Researcher: The nanobody covers a mostly helical surface on an ACB domain-containing protein from flowering plants (Mesangiospermae), where hydrophobic side chains lie among charged ones.

The target is: MGLKEDFEEYAEKAKALPETQSTSNEDKLILYGLFKHATVGVANTARPGMCNMRERAKWDAWEAVKDKSKEEAMNDYITKVKQLQEEAAAAGAC

The starting binder is: DVQLQASGGGSVQAGGSLRLSCVASQNLSSSYEMGWYRQVPGSQRERVALIYHRLPLFAGSVEGRFTISRDNAKNSIYLQMNNLKPEDSAVYYCRALLSSSYWGQGTQVTVSS

Structure prediction before any mutation:
């Protein structure tokens, strides 16, 4: 199973993460940025204006990883999803 | 295997400042997420601040009072804590995310009123 296939698998698994209390807004921003870079590459749109703070935060997270390759972003995304799954499992055990 | 060494904790009066340091045993330039967590006995470890590549993100309770930075040349991250409050008292842990999560040992921060 290749890196792209693993990335797609974990992108599906990540859909369940927003339903847990262990997944913060910050974690969602990190996942968004890595996903956008892995699928699109470097941010290719203008930074949203201050009247659109949520979209601005998402764009900033995407722009923050501009120095990574798409492959590095895929690996980092998979790692982050695994970490959040482990944290959710630990929280559920309590 | 990555080892993290946290330091800079201590006792301070409310309103005071402290600067925490975390030094890694190897290069962290490939890490996209590093940060600081804190824990009071009997509670879960909570995230205080993180730096996502070059983007800092903070818990609401510390926003505007804490800053975070990384120095890849020194394999270090720093947490500058200003205007400290008694509720900031905790053991502070640094963390780096690479292939897995690596944690430093804690450093105690005590803020007296």

Modeller: Every structure and outcome here is computed, with nothing measured in an assay. Numbering runs sequentially along each chain, not by an antibody scheme. The binder's CDR2 lies over target I30, L34, A61, A64 and V65, while CDR1 meets target D76 and K80, and CDR3 reaches target Q83. Each step makes substitutions in the parent, the best binder so far.

Researcher: If we make Y52→L + R54→P, do we lose affinity?

Modeller: Yes, predicted affinity falls sharply, with no reliable pose. In the parent, Y52 covers that hydrophobic patch and hydrogen-bonds to its backbone, while R54 pairs with target D67. Leucine may cover too little, and proline may distort CDR2.

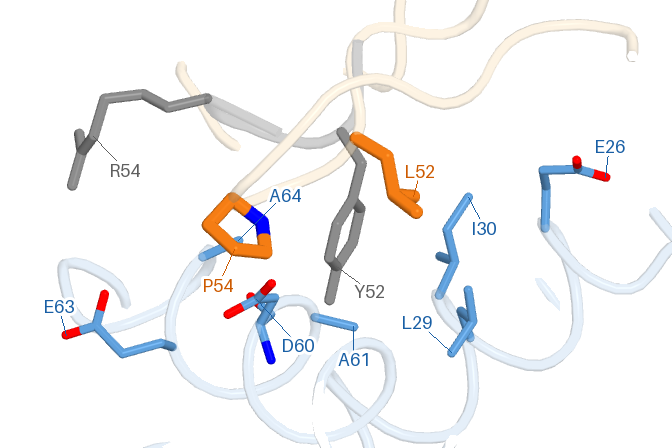
Y52→L + R54→P overlaid on the parent's pose near target I30, A61 and A64, with old side chains gray, new ones orange and target residues blue. Throughout, dashed lines are the polar contacts of just the one model drawn; only those that persist from model to model count as bonds in the text.

Researcher: Is L28→I + E33→S likely to hurt the interaction?

Modeller: Yes, it is predicted to hurt badly, and the binder cannot be placed with confidence. In the parent's CDR1, L28 has no stable contact, whereas E33 forms a salt bridge with target K80 that serine cannot make.

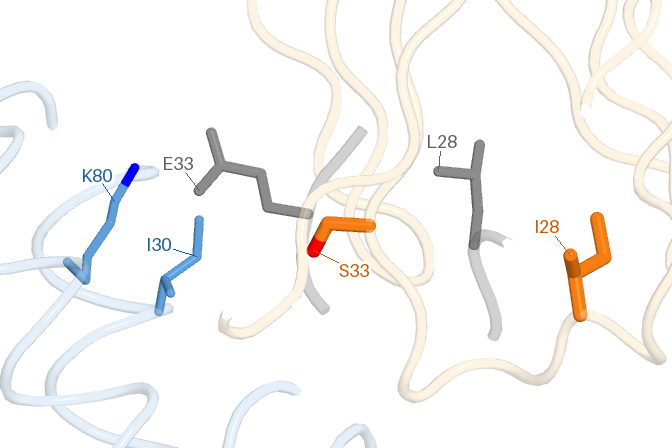
L28→I + E33→S, with target I30 and K80.

Researcher: With Y32→L + L57→F, does the binder become less sticky?

Modeller: No, it is predicted to be stickier, and becomes the parent. Binder L32 still rests against target D76, without tyrosine's backbone hydrogen bond. In CDR2, F57 reaches target L29 as well as E26, so the ring may add useful packing.

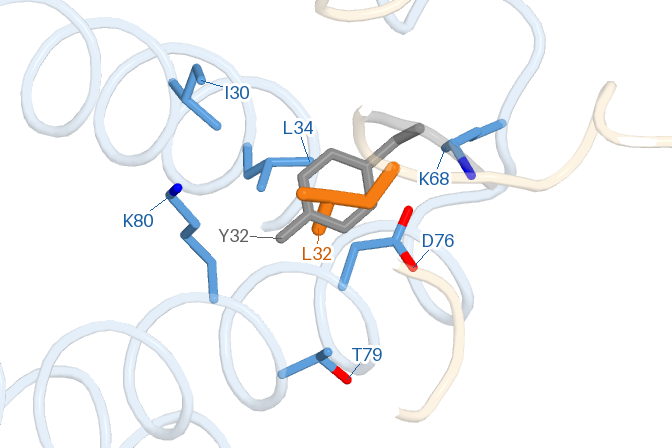
Y32→L, with target D76, T79 and K80.

Researcher: Might S30→Q + E33→W + Y52→I + H53→W bind more poorly?

Modeller: Yes, far poorer binding is expected, with no dependable pose. Binder S30 is peripheral, but the variant replaces E33's bridge to target K80, Y52's ring on the hydrophobic patch, and H53 against target V65 and K68. Their shares cannot be separated.

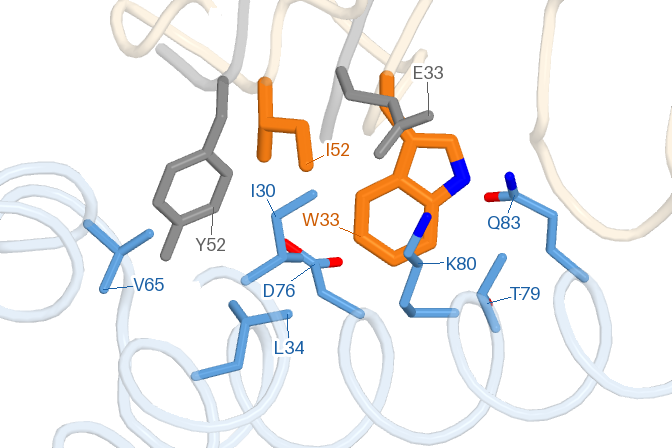
Y52→I and E33→W, with target I30, L34, V65 and K80.

Researcher: If we make S30→M + L32→Q, do we lose affinity?

Modeller: No, predicted affinity is about the same, and the parent stays. Binder M30 finds no lasting partner, and Q32 leans on target D76 as leucine does, suggesting this site accepts a neutral polar side chain.

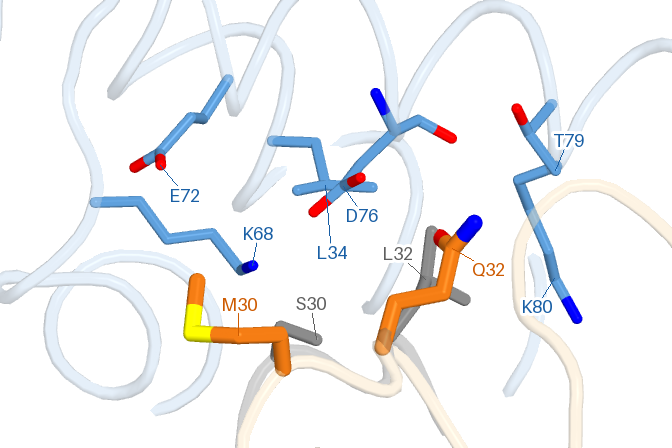
S30→M + L32→Q, with target K68 and D76.

Researcher: Is Y52→F + L98→I likely to hurt?

Modeller: No, it is predicted to help, and both carry forward. Binder F52 gives up a hydrogen bond to target A61's backbone but keeps the ring's packing and adds target L34. This greasy patch apparently needs no hydroxyl. In CDR3, residue 98 only grazes target T79 either way.

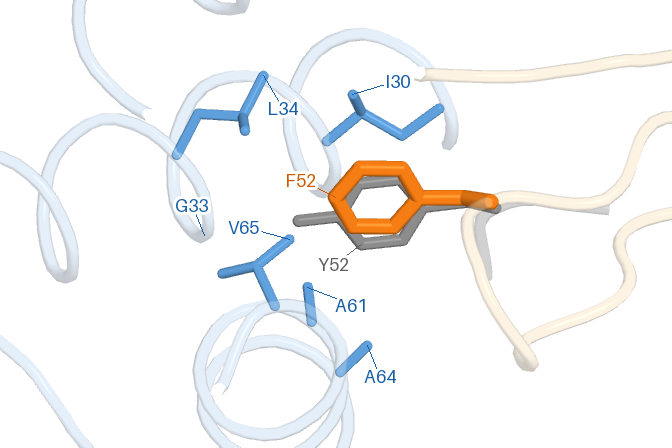
Y52→F, with target I30, L34, A61, A64 and V65.

Researcher: Does I98→Y + S100→G make the binder less sticky?

Modeller: No, it is modelled as about equally sticky, so the parent stays. Neither CDR3 position engages the target much, before or after.

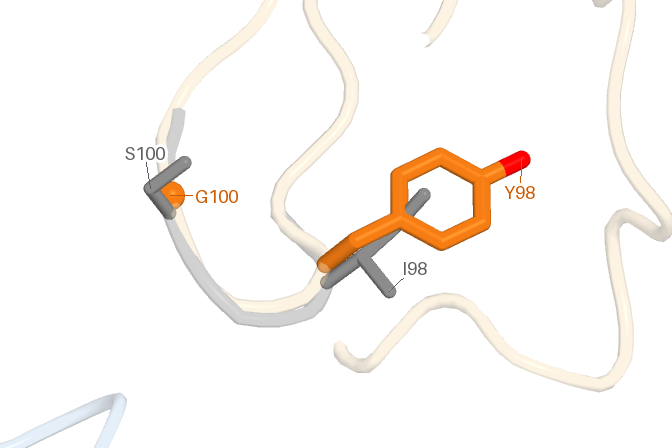
I98→Y + S100→G, with no target residue close enough to draw.

Researcher: Might L32→K + L97→P bind more poorly?

Modeller: Yes, much poorer binding is expected. Binder K32 loses leucine's contacts with target D76, T79 and K80, perhaps repelled by that lysine. Binder P97 keeps target Q83 but loses T79, and may constrain CDR3.

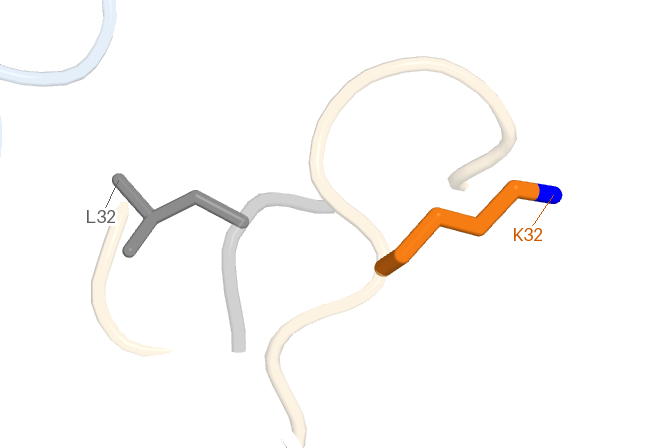
L32→K, with the parent overlaid on the new pose and no target residue close enough to draw.

Researcher: If we make F52→P + H53→F, do we lose affinity?

Modeller: Yes, predicted affinity drops steeply. Of the target's hydrophobic patch, binder P52 holds only I30. Binder F53 merely brushes target A64 and K68, whereas histidine sits against both and V65. CDR2 seems to lose its fit.

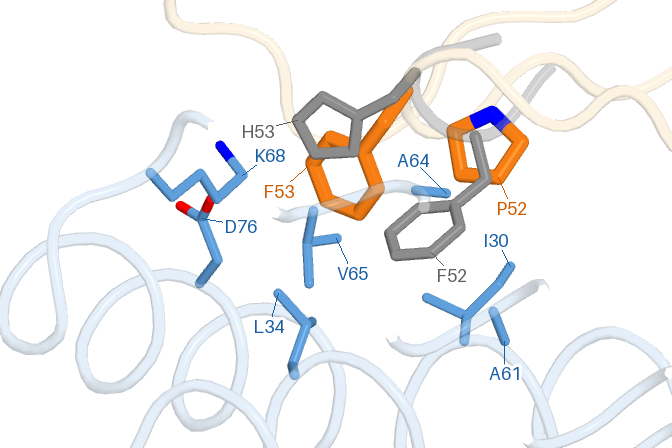
F52→P + H53→F, with target I30, A64, V65 and K68.

Researcher: Is F57→S + L97→F likely to hurt?

Modeller: Yes, severe harm is predicted, and no trustworthy pose emerges. Serine removes the ring lying on target E26 and L29, while phenylalanine may be too bulky where binder L97 meets target T79 and Q83.

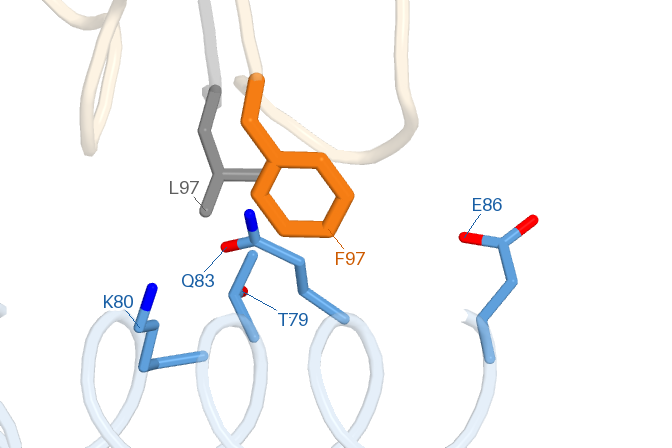
L97→F, with target T79, K80, Q83 and E86.

Researcher: With F52→Y + F57→L, is the binder less sticky?

Modeller: Yes, it is predicted to be less sticky. Binder Y52 keeps its packing and gains a hydrogen bond to target I30's backbone, but binder L57 no longer reaches target L29. An extra hydrogen bond does not guarantee a better design.

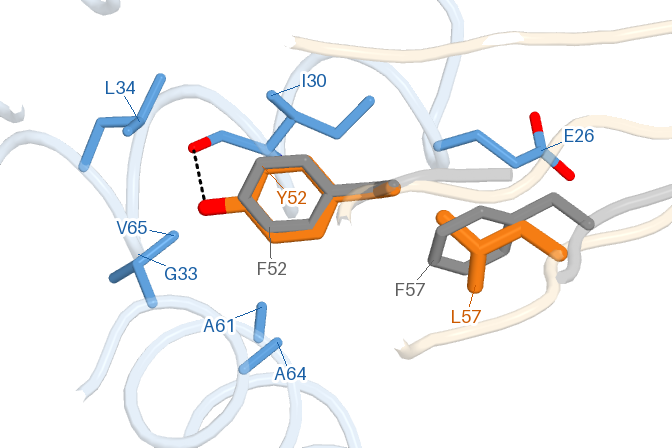
F52→Y + F57→L, with target E26, I30 and L34.

Researcher: Might L32→T + F52→T + R54→E + S101→Q bind more poorly?

Modeller: Yes, far poorer binding is expected, and the pose is uncertain. Small threonines replace two hydrophobic packing residues, and glutamate could repel target E63, the parent's salt-bridge partner for R54. Binder S101 only skims target Q83.

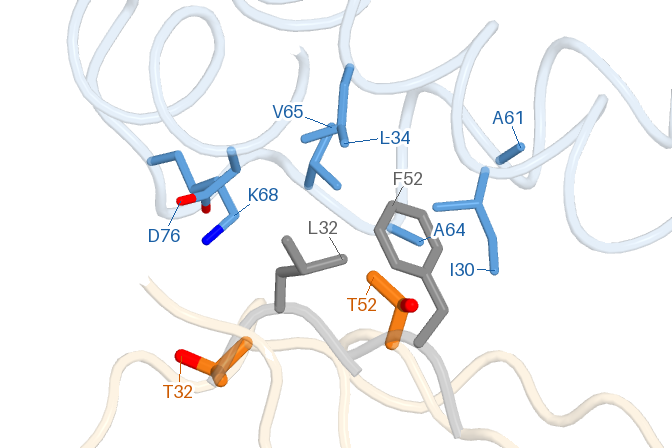
F52→T and L32→T, with target I30, L34, V65 and D76.

Researcher: If we make S30→R + E33→H + M34→I + R95→V, do we lose affinity?

Modeller: No, we gain predicted affinity, and all four enter the parent. Binder H33 packs against and hydrogen-bonds to target K80, replacing a glutamate that bridges to K80 but lies near the target's like-charged D27. Binder V95 gives up arginine's contacts with target Q83 and E87, while framework Y37 gains a hydrogen bond to that E87. Binder R30 and I34 make no stable contact. Less repulsion may contribute, though no substitution is isolated.

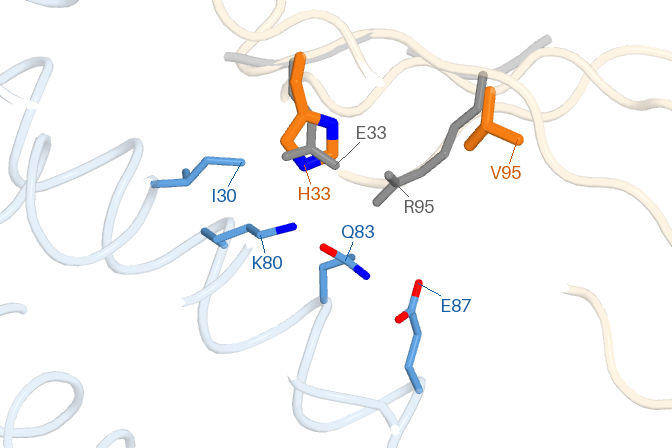
E33→H and R95→V, with target I30, K80, Q83 and E87.

Researcher: Is L50→S + F57→L likely to hurt?

Modeller: Yes, it is predicted to hurt greatly. Binder S50 loses a glancing contact with target I30, and binder L57 trades target L29 for I30. Elsewhere, R54's bridge to target E63 disappears as other contacts form, suggesting a shifted fit.

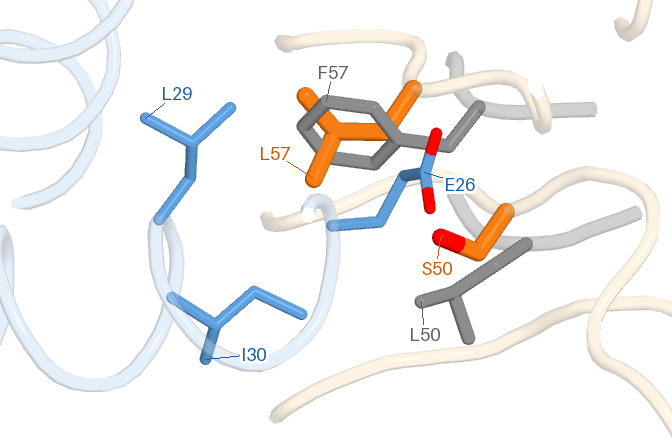
L50→S + F57→L, with target E26, L29 and I30.

Researcher: Does L28→I + I98→Y make the binder less sticky?

Modeller: No, it is modelled as stickier, and becomes the parent. Binder residue 28 still has no stable contact, and 98 still just grazes target T79. Binder R54 gains a salt bridge with target D60, but the substituted residues' own contacts don't explain the improvement.

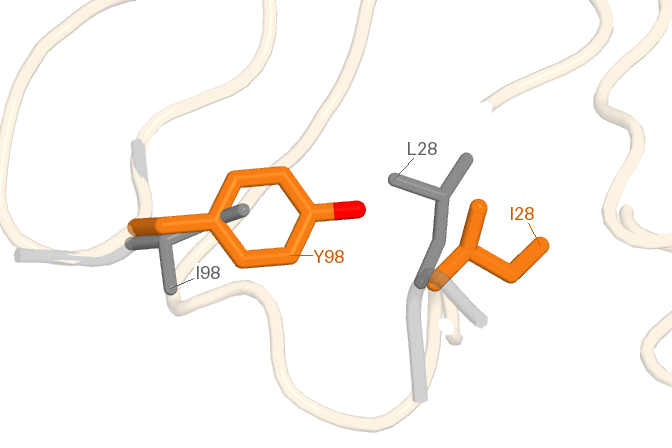
L28→I + I98→Y, with no target residue close enough to draw.

Researcher: Might L32→A + F52→I + R54→K + L55→N bind more poorly?

Modeller: Yes, far poorer binding is expected, without a credible pose. Binder residues 32 and 52 shrink, and polar asparagine replaces L55 against target D60, A61 and A64, probably costing packing. Lysine keeps the charge but may not reproduce arginine's bridges to target D60 and E63.

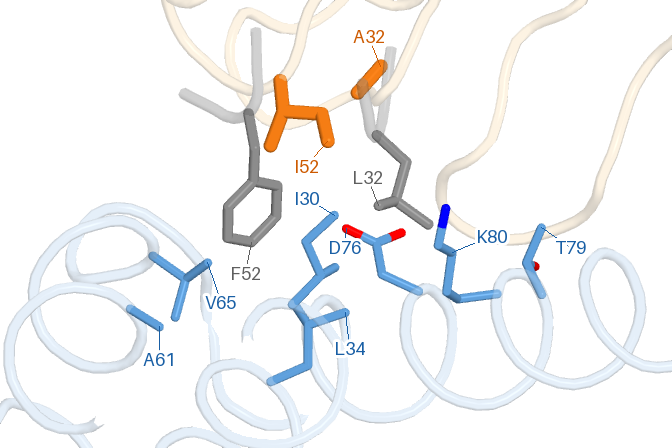
F52→I and L32→A, with target I30, L34, V65 and D76.

Researcher: If we make P56→I + S99→N, do we lose affinity?

Modeller: No, predicted affinity rises, and both carry forward. The contacts don't say why: CDR2 residue 56 has no lasting partner either way, and CDR3 residue 99 only brushes target T79. Removing proline might let CDR2 relax.

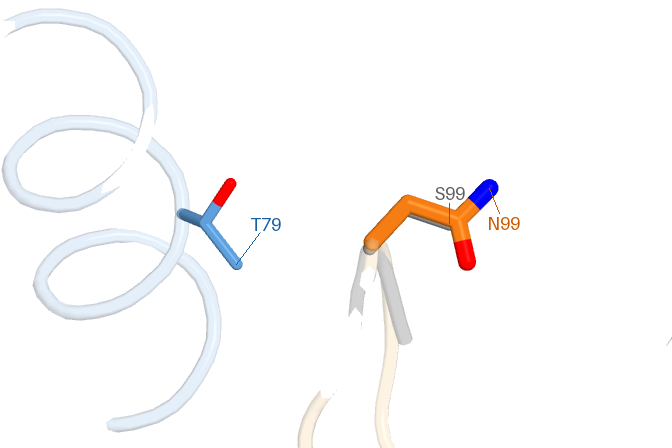
S99→N, with target T79.

Researcher: Is L32→Y + H33→Y likely to hurt?

Modeller: Yes, a large loss is predicted, so the parent stays. Binder Y32 gains a hydrogen bond to target D76's backbone but loses T79. Binder Y33 keeps target K80 and adds I30. Those contacts hardly explain the loss, though adjacent tyrosines may crowd CDR1.

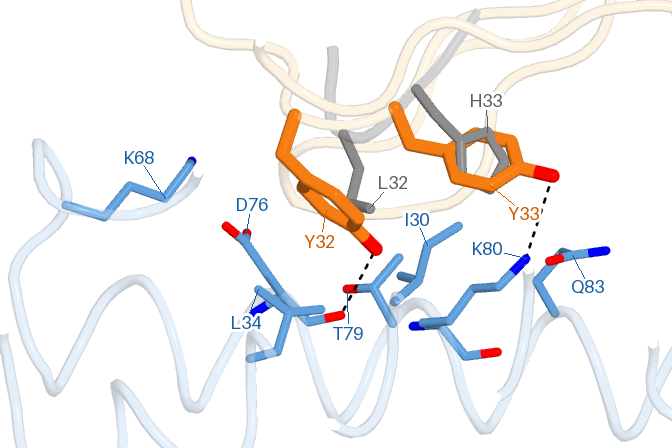
L32→Y + H33→Y, with target I30, D76, T79 and K80.

Researcher: Which design is best overall?

Modeller: The one carrying L28→I + S30→R + Y32→L + E33→H + M34→I + Y52→F + P56→I + L57→F + R95→V + L98→Y + S99→N. It is predicted to bind far better than the start, with a confidently modelled interface.

Its sequence is: DVQLQASGGGSVQAGGSLRLSCVASQNISRSLHIGWYRQVPGSQRERVALIFHRLIFFAGSVEGRFTISRDNAKNSIYLQMNNLKPEDSAVYYCVALYNSSYWGQGTQVTVSS

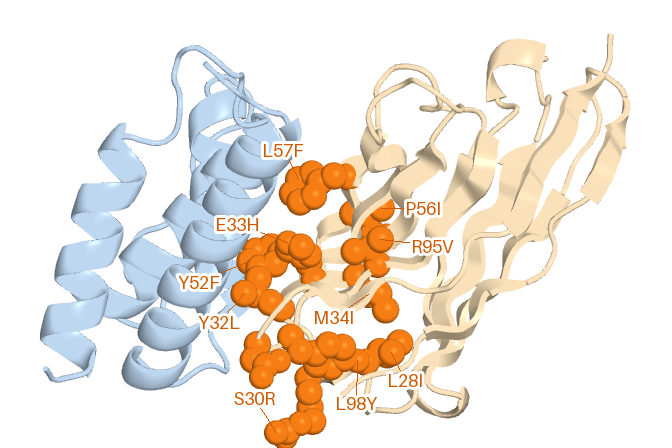
The final complex, with the target pale blue, the binder pale orange and side chains that differ from the start as orange spheres.

Researcher: What does this target want from a binder?

Modeller: The predictions favor aromatic rings in CDR2, with F52 on target I30 and V65, and F57 against target E26. Between them, H53 and hydrophobic L55 cover the surface around target A64, and positive R54 pairs with target D60 and E63.

Along target D76 to Q83, they favor medium-sized side chains: leucines at binder 32 and 97, and a hydrogen-bonding histidine at 33. The framework adds polar contacts, Y37 to target E87 and R47 to target S24 and D27.

They disfavor variants that remove the ring at binder 52 or 57, put proline at 52, 54 or 97, place lysine at 32, or pair tyrosines at 32 and 33. Since the substitutions come in groups, each single-position preference remains an inference.